Engineer: The target, a TonB C-terminal domain-containing protein from Verrucomicrobiota, offers a helix that mixes greasy and charged side chains, beside loops rich in serine and glycine. How can an antibody Fv cover the greasy parts while satisfying the polar ones?

The target sequence is: MVPHRAAEAVKSSGSPRNPSGAGEANASSSGSPSSGPSWYYALIRDRLYAAWDQPLHLAAQNLVAKVQIFVAKDGRISKPVLLGSSGNEEFDRTALAAADQVETVGEARPSDVPETVTVTFRMVR

The starting antibody is: VH: QITLKESGPTLVKPTQTLTLTCTFSGFSLSTYVLGISWIRQPPGKALEWLASISIFDFKEYNPSLKSRLTVTKDTSKNQVVLTMTNMDPVDTATYYCARLTKEGFDYWGQGTLVTVSS VL: DIQMTQSPSSLSTSVGDRVTITCRASQDISKYVAWYQQKPGKAPKLLIYDSSNLQSGVASRFSGSGSGTDFTFTISSLQPEDVATYFCQQGWDEPLTFGQGTKLEIK

A model of the two together, with the target as the first chain:
């Protein structure tokens, strides 16, 4: 199992950030610990990261949004809700849109992963 | 046939940058093959996880070494590259690449010993 | 970081004996421990995942158990080819961490 920082799904002692050379941002977690194996939360993060149309013009503002999703037993994702606003409406909208676009994790939810998962959206310059 | 193989220099001097390449075949990254990781083992010591890169290019690093590490991939070549800056004799180790699945690290390269000395 | 502490650090026993190695995590990691076998000069080989699941192609004499913080790896009847170092590894949180290993030898 690879350690990872799925959104809230990262069982974290903090949230180290690594700027990417492409100006990309990670949908990474610096939030609350979660129950469950690191590989599943990594997959959630990867799926949401791939779908996130990152508002690169906002990258310097260090904005953070938290989105809650529901993950069904078969891995289907639904019901994205903004739990923590970044303070910027456009940033929040892109985060919610990413969560809404992703229909499935692609793997069944392990029994010890809760059906509600919090995802932190943050860009790294 | 699933294989991974590490390549790169076997001797580097202190302060130099190490670049290692993992070339893999027999599989593709997917939701089952979650990523490729770099793991090292100093002689006679425990394994230490260094970095991972996923199918969607998400990268994770051991926090204690993060400032010195970069991992990238080239999917057209089935390669993952690790760069580690400012090498020191304590970094002497066998460096492995391994594929990660939900079961764990199920396939490993043979490893390459990198010696850091003057 | 989650520390994985193995016991014993080395073990010498006879062919046919039952071997038990333990691993303790510094925090609750549920069932997410893997066990590896490493022979001298070789890469580790995955034997057990999720505490008790036998990896495909691994002999049935190997088994694992435990959840939470305490985990056990067992070889039911030691064979000569089982001489190796055995490692536990937690899959709960990054950085992934490994036990220091248990060196197993035959008397």
């Amino acid at each position: 199992m690879v350690p990872h920082r799925a959104a809230e799904a990262v069982k974290s002692s903090g949230s180290p950030r690594n700027p990417s050379g492409a100006g990309e941002a990670n949908a990474s977690s610096s939030g609350s610990p979660s129950s469950g194996p690191s590989w599943y939360y990594a997959l959630i993060r990867d799926r949401l990261y791939a779908a996130w149309d990152q508002p690169l013009h906002l990258a310097a503002q260090n904005l953070v949004a938290k989105v809650q999703i529901f993950v069904a037993k078969d891995g289907r994702i639904s019901k994205p809700v903004l739990l923590g606003s970044s303070g910027n409406e456009e940033f929040d909208r892109t985060a919610l849109a990413a969560a809404d676009q992703v229909e499935t994790v692609g793997e069944a939810r392990p029994s010890d992963v809760p059906e509600t998962v919090t995802v932190t959206f943050r860009m790294v310059r | 046939q699933i294989t991974l193989k590490e390549s790169g220099p076997t001797l580097v001097k202190p302060t130099q940058t190490l670049t290692l390449t993992c070339t893999f075949s027999g599989f593709s990254l997917s939701t089952y093959v979650l990523g490729i990781s770099w793991i090292r083992q100093p002689p006679g010591k425990a394994l230490e996880w260094l970095a991972s890169i996923s199918i969607f290019d998400f990268k994770e690093y051991n926090p204690s070494l993060k400032s010195r590490l970069t991992v990238t991939k080239d999917t057209s070549k089935n390669q993952v590259v690790l760069t580690m800056t400012n090498m020191d004799p304590v970094d002497t180790a066998t460096y492995y690449c391994a594929r990660l699945t939900k079961e764990g690290f199920d396939y490993w390269g043979q490893g390459t010993l990198v010696t850091v000395s003057s | 970081d989650i520390q994985m502490t193995q016991s014993p650090s080395s073990l010498s026993t006879s062919v046919g004996d039952r071997v038990t190695i333990t691993c303790r995590a510094s925090q609750d990691i549920s069932k997410y421990v893997a066990w590896y076998q490493q022979k001298p000069g070789k890469a580790p080989k995955l034997l057990i995942y999720d505490s008790s699941n036998l990896q495909s192609g691994v002999a049935s004499r190997f088994s694992g158990s435990g959840s939470g913080t305490d985990f056990t790896f067992t070889i039911s009847s030691l064979q000569p080819e089982d001489v190796a170092t055995y490692f536990c590894q937690q899959g709960w949180d990054e950085p992934l961490t490994f036990g220091q290993g248990t060196k197993l030898e035959i008397k």

Analyst: Every structure and outcome here is a computed prediction about the interface, with nothing measured. Numbering runs sequentially along each chain, and heavy and light always mean the antibody.

Engineer: Heavy Glu60 forms a salt bridge with target Arg45. Does lysine in its place give better predicted affinity?

Analyst: No, about equal, so glutamate stays. Lysine finds no steady partner, the pose shifts, and light Trp92 reaches target Asp112. That rearrangement may offset the lost bridge.

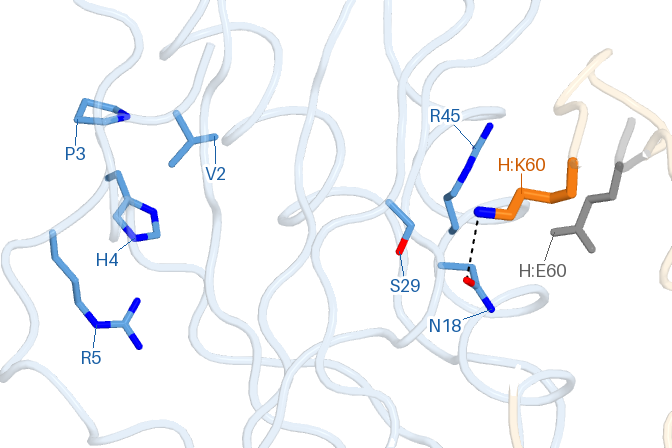
Lysine (orange) in place of heavy Glu60 (gray), with target residues including Arg5 and Arg45 in blue. Each close-up shows one of several predicted models, with close polar atoms joined by dashes; some don't hold up in repeat predictions, and the text doesn't count them.

Engineer: Heavy Leu34, in CDR-H1, rests against target Trp39. Which is predicted to bind more tightly, a mutant with tryptophan there or the parent sequence?

Analyst: The parent sequence, by far. The mutant has no reliable pose, possibly because so large a ring cannot fit against the helix.

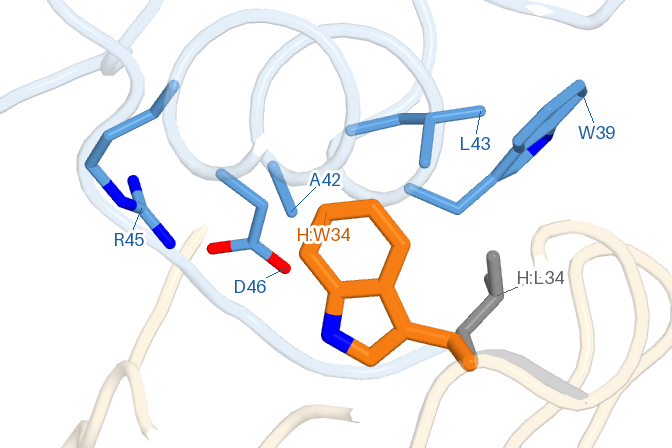
Tryptophan in place of heavy Leu34, laid onto the earlier pose near target Trp39 and Leu43.

Engineer: Is predicted binding preserved with tyrosine in place of heavy Leu34, at that same contact with target Trp39?

Analyst: No, predicted binding is greatly reduced, again without a dependable pose. Both results suggest room for leucine but too little for a large aromatic.

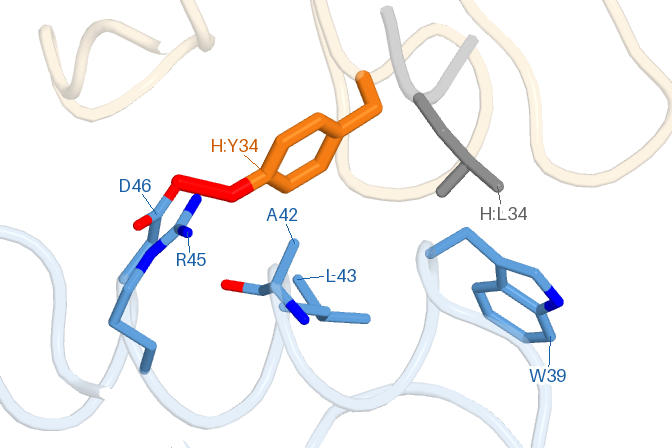
Tyrosine in place of heavy Leu34, with target Trp39, Ala42 and Leu43.

Engineer: Light Trp92, in CDR-L3, lies against target Ser35 and Gly36. Is glutamate in its place expected to make a better binder?

Analyst: No, a far worse one in the prediction, and its placement is uncertain. A charged, flexible side chain probably cannot cover that loop as a broad ring does.

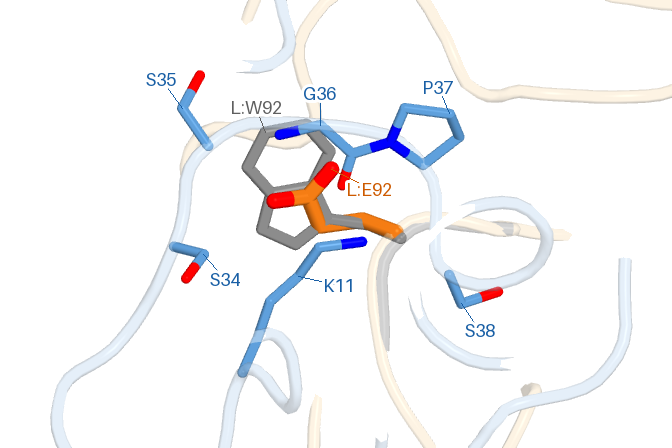
Glutamate in place of light Trp92, laid onto the earlier pose near target Ser35 and Gly36.

Engineer: Light Tyr32 touches target Met1, Gly36, Pro37 and Asp112, and hydrogen-bonds to that aspartate. Is weaker binding predicted with arginine in its place?

Analyst: No, comparable binding is predicted, and tyrosine stays. Arginine only grazes target Trp39 in a shifted pose, where light Trp92 meets target Pro37. Heavy Thr31, Ser54 and Glu60 lose their contacts with target Leu43, Asp46 and Arg45, respectively. The contacts don't explain why this is tolerated.

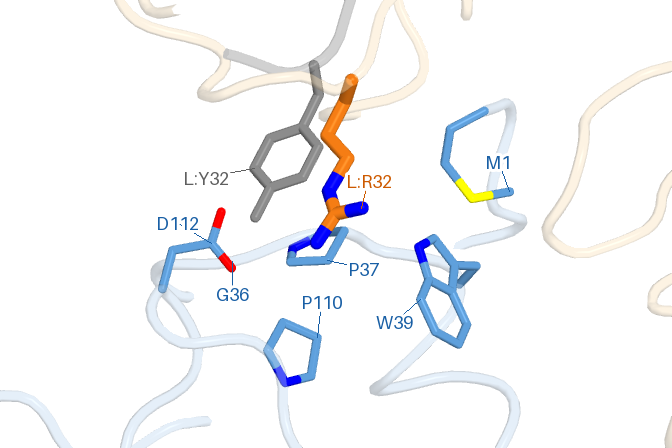
Arginine in place of light Tyr32, with target Pro37, Trp39 and Asp112.

Engineer: Heavy Lys102, in CDR-H3, leans on target Trp39 and forms a salt bridge with Glu107. Does tyrosine in its place undermine what the parent sequence does well?

Analyst: Yes, it severely undermines predicted binding, leaving no trustworthy pose. Lysine offers both a hydrocarbon stem and a positive tip, a combination tyrosine presumably cannot replace.

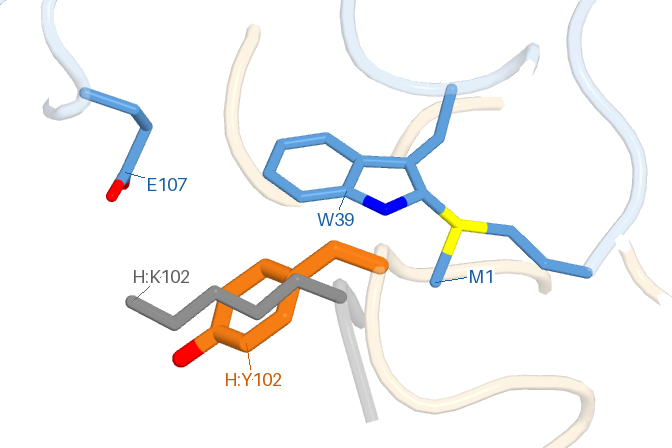
Tyrosine in place of heavy Lys102, with target Trp39 and Glu107.

Engineer: Heavy Ile55, in CDR-H2, has no lasting target contact. Does glycine in its place give better computed affinity than the parent sequence has?

Analyst: Yes, better predicted affinity, and this mutant becomes the parent sequence. The pose shifts, but glycine only brushes target Asp46, so direct contact explains little. Its backbone freedom may help the loop settle against the helix.

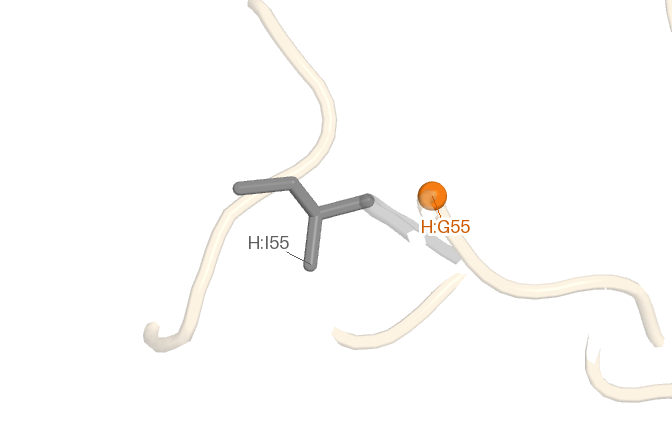
Glycine in place of heavy Ile55, with no target residue near enough to draw.

Engineer: Light Trp92 now covers target Ser34, Ser35 and Gly36, and its backbone hydrogen-bonds to that of target Ser38. Which is expected to bind more tightly, a mutant with phenylalanine in its place or the parent sequence?

Analyst: The parent sequence, by a wide predicted margin. No convincing pose emerges for the mutant. Taken with glutamate, this suggests the loop needs tryptophan's broad indole, beyond aromatic character alone.

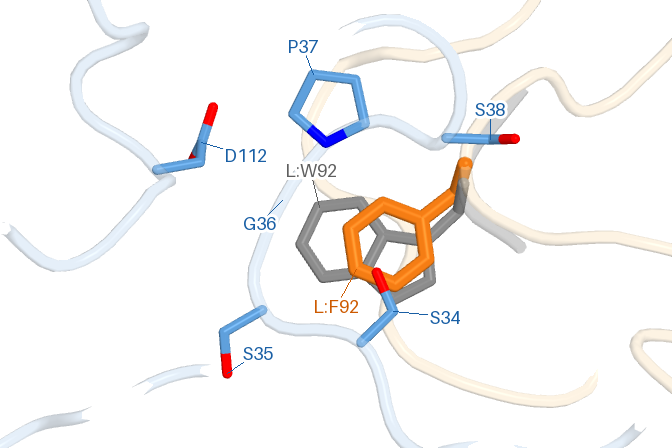
Phenylalanine in place of light Trp92, laid onto the earlier pose near target Ser34 through Ser38.

Engineer: Is modelled binding preserved with leucine in place of heavy Lys102, which still contacts target Trp39 and pairs with Glu107?

Analyst: No, predicted binding is reduced. Leucine touches target Trp39, Leu43 and Glu107 but cannot form the salt bridge. As the pose moves, heavy Phe56, light Tyr32 and light Trp92 gain contacts, while heavy Thr31, Leu34 and Ser54 lose some. As with tyrosine, the missing charge is a likely cause.

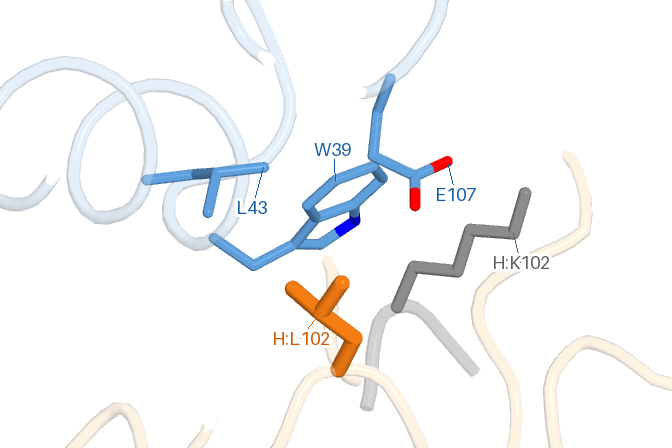
Leucine in place of heavy Lys102, with target Trp39, Leu43 and Glu107.

Engineer: Heavy Phe58 sits against target Arg45 and Tyr49. Is threonine in its place expected to make a better binder?

Analyst: No, it's predicted to be about the same, so phenylalanine remains. Threonine hydrogen-bonds to target Asp46, which may compensate for the lost ring packing.

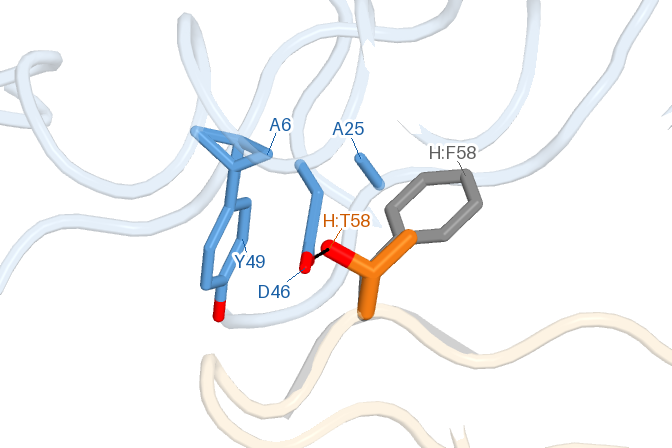
Threonine in place of heavy Phe58, with the old binder laid onto the new pose near target Asp46 and Tyr49.

Engineer: Light Tyr32 now contacts target Pro37 and Asp112, keeping its hydrogen bond. Is weaker binding expected with histidine in its place?

Analyst: Yes, weaker binding is predicted. Histidine keeps the proline contact and the hydrogen bond but no longer packs against the aspartate. The pose shifts, adding contacts for heavy Thr31, Phe58 and Lys102. Perhaps the smaller ring fits this arrangement less well.

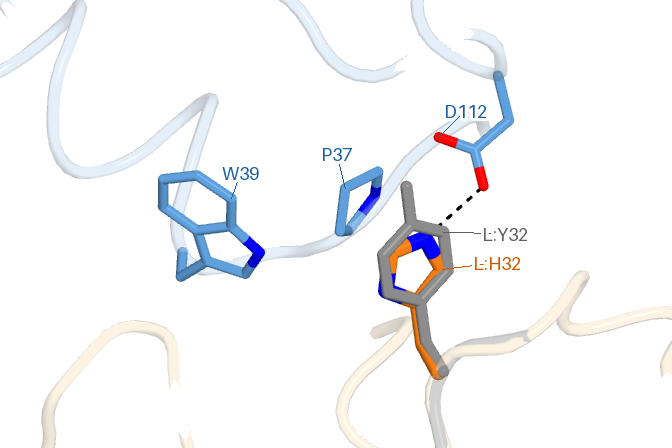
Histidine in place of light Tyr32, with the old binder laid onto the new pose near target Pro37 and Asp112.

Engineer: Light Leu96 now just skims target Ser38. Does isoleucine in its place undermine the parent sequence?

Analyst: Yes, it undermines predicted binding. Isoleucine holds no steady target contact, and heavy Thr31 reaches target Arg47 in an altered pose. Those contacts don't explain the decline, though branching nearer the backbone might disturb CDR-L3.

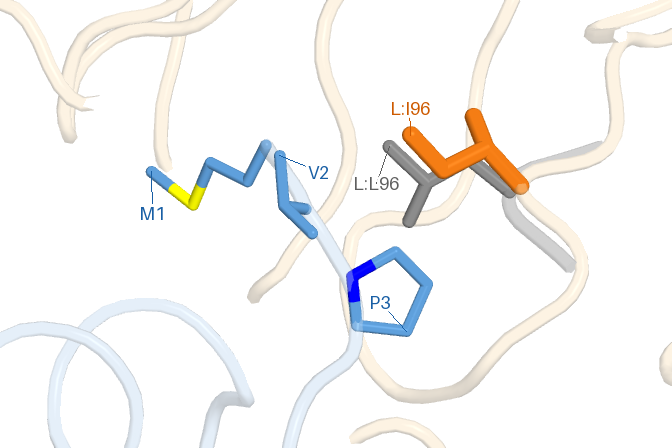
Isoleucine in place of light Leu96, with the old binder laid onto the new pose near target Met1, Val2 and Pro3.

Engineer: Does phenylalanine in place of light Tyr32, which touches target Pro37 and hydrogen-bonds to Asp112, give better computed affinity?

Analyst: No, far poorer predicted affinity. The ring still touches both, but the hydrogen bond disappears, the pose moves, and heavy Ser54 loses its bond to target Asp46. A donor seems important in this arrangement, consistent with histidine's smaller loss. Arginine manages without that bond, though in the starting sequence and a different pose.

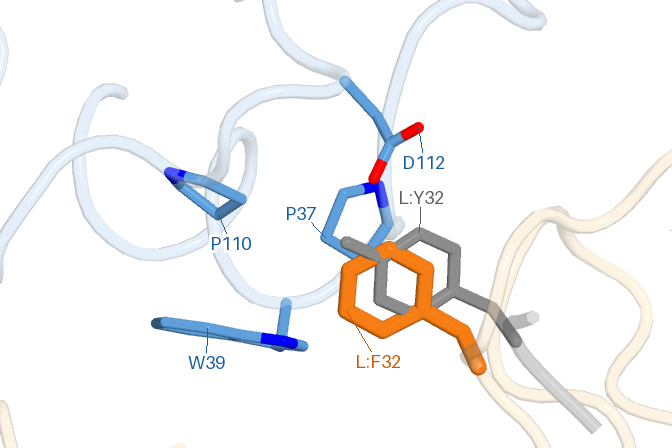
Phenylalanine in place of light Tyr32, with target Pro37, Pro110 and Asp112.

Engineer: Light Ser30 also hydrogen-bonds to target Asp112. Which is expected to bind more tightly, a mutant with glycine in its place or the parent sequence?

Analyst: Neither; they look equivalent in the prediction, and serine stays. The pose shifts and glycine hardly reaches the aspartate. This bond seems dispensable, perhaps because light Tyr32 serves the same partner.

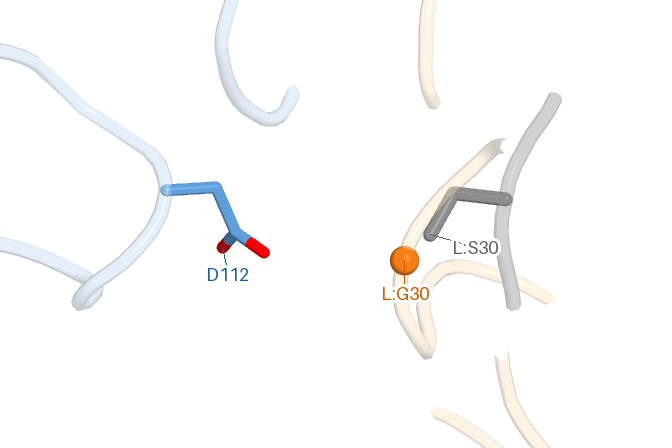
Glycine in place of light Ser30, with target Asp112.

Engineer: Is predicted binding preserved with tyrosine in place of heavy Glu60, the salt-bridge partner of target Arg45?

Analyst: No, modelled binding is reduced, although tyrosine touches target Ala42 and Arg45 and hydrogen-bonds to Asp46 in a shifted pose. Since lysine gives up the bridge without evident cost in the starting sequence, the ring's bulk may be the trouble.

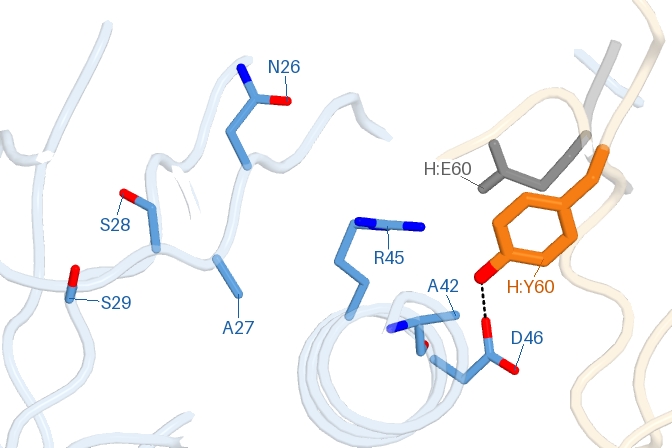
Tyrosine in place of heavy Glu60, with target Ala42, Arg45 and Asp46.

Engineer: Heavy Ser54 hydrogen-bonds to target Asp46. Is alanine in its place expected to make a better binder?

Analyst: Yes, it's predicted to, and the change is kept. Alanine nestles against the aspartate, the pose shifts, and the backbones of heavy Gly55, Phe56 and Phe58 now hydrogen-bond to that residue. Removing the hydroxyl probably lets the loop itself cradle the carboxylate.

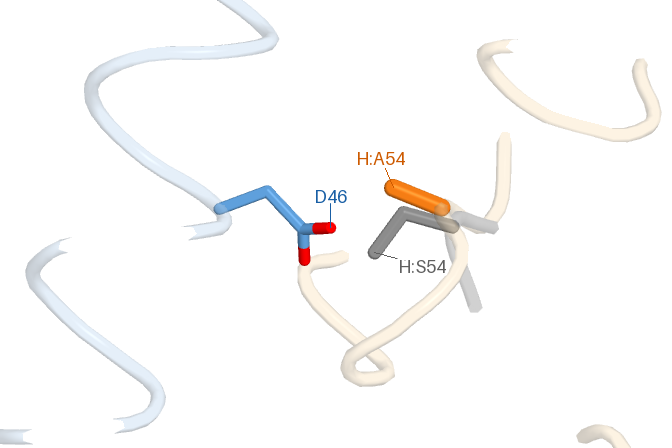
Alanine in place of heavy Ser54, with the old binder laid onto the new pose near target Asp46.

Engineer: Which design comes out best overall?

Analyst: The one with alanine in place of heavy Ser54 and glycine in place of heavy Ile55. It is predicted to be far better than the start, with moderate confidence in its interface.

Its sequence is: VH: QITLKESGPTLVKPTQTLTLTCTFSGFSLSTYVLGISWIRQPPGKALEWLASIAGFDFKEYNPSLKSRLTVTKDTSKNQVVLTMTNMDPVDTATYYCARLTKEGFDYWGQGTLVTVSS VL: DIQMTQSPSSLSTSVGDRVTITCRASQDISKYVAWYQQKPGKAPKLLIYDSSNLQSGVASRFSGSGSGTDFTFTISSLQPEDVATYFCQQGWDEPLTFGQGTKLEIK

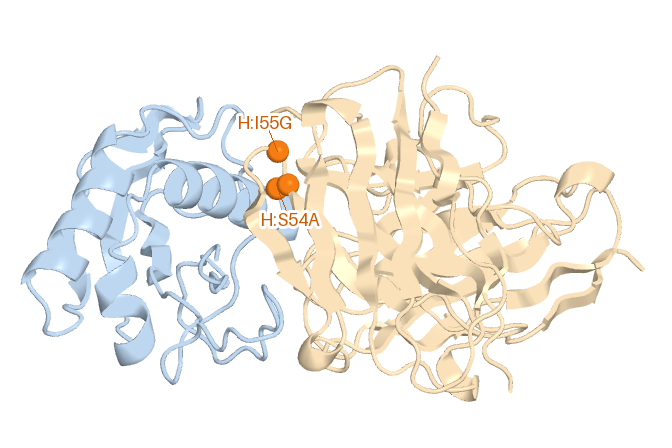
The final complex, with the target pale blue, the binder pale orange and the changed side chains as orange spheres.

Engineer: So what does this target want from a binder?

Analyst: The predictions favor small residues at heavy 54 and 55, apparently so that the CDR-H2 backbone can grip target Asp46, although alanine's benefit is seen only with the glycine present. They also favor heavy Leu34 against target Trp39 and Leu43, and a positive heavy Lys102 reaching target Glu107. On the loops, they favor the broad ring of light Trp92 over target Ser34 to Gly36, and light Tyr32 offering its ring to target Pro37 and its hydroxyl to Asp112.

Light Ser30 and heavy Phe58 look more forgiving. The predictions argue against large aromatics at heavy 34, tyrosine at heavy 60, uncharged replacements at heavy 102, smaller side chains at light 92, phenylalanine or histidine at light 32, and even isoleucine at light 96.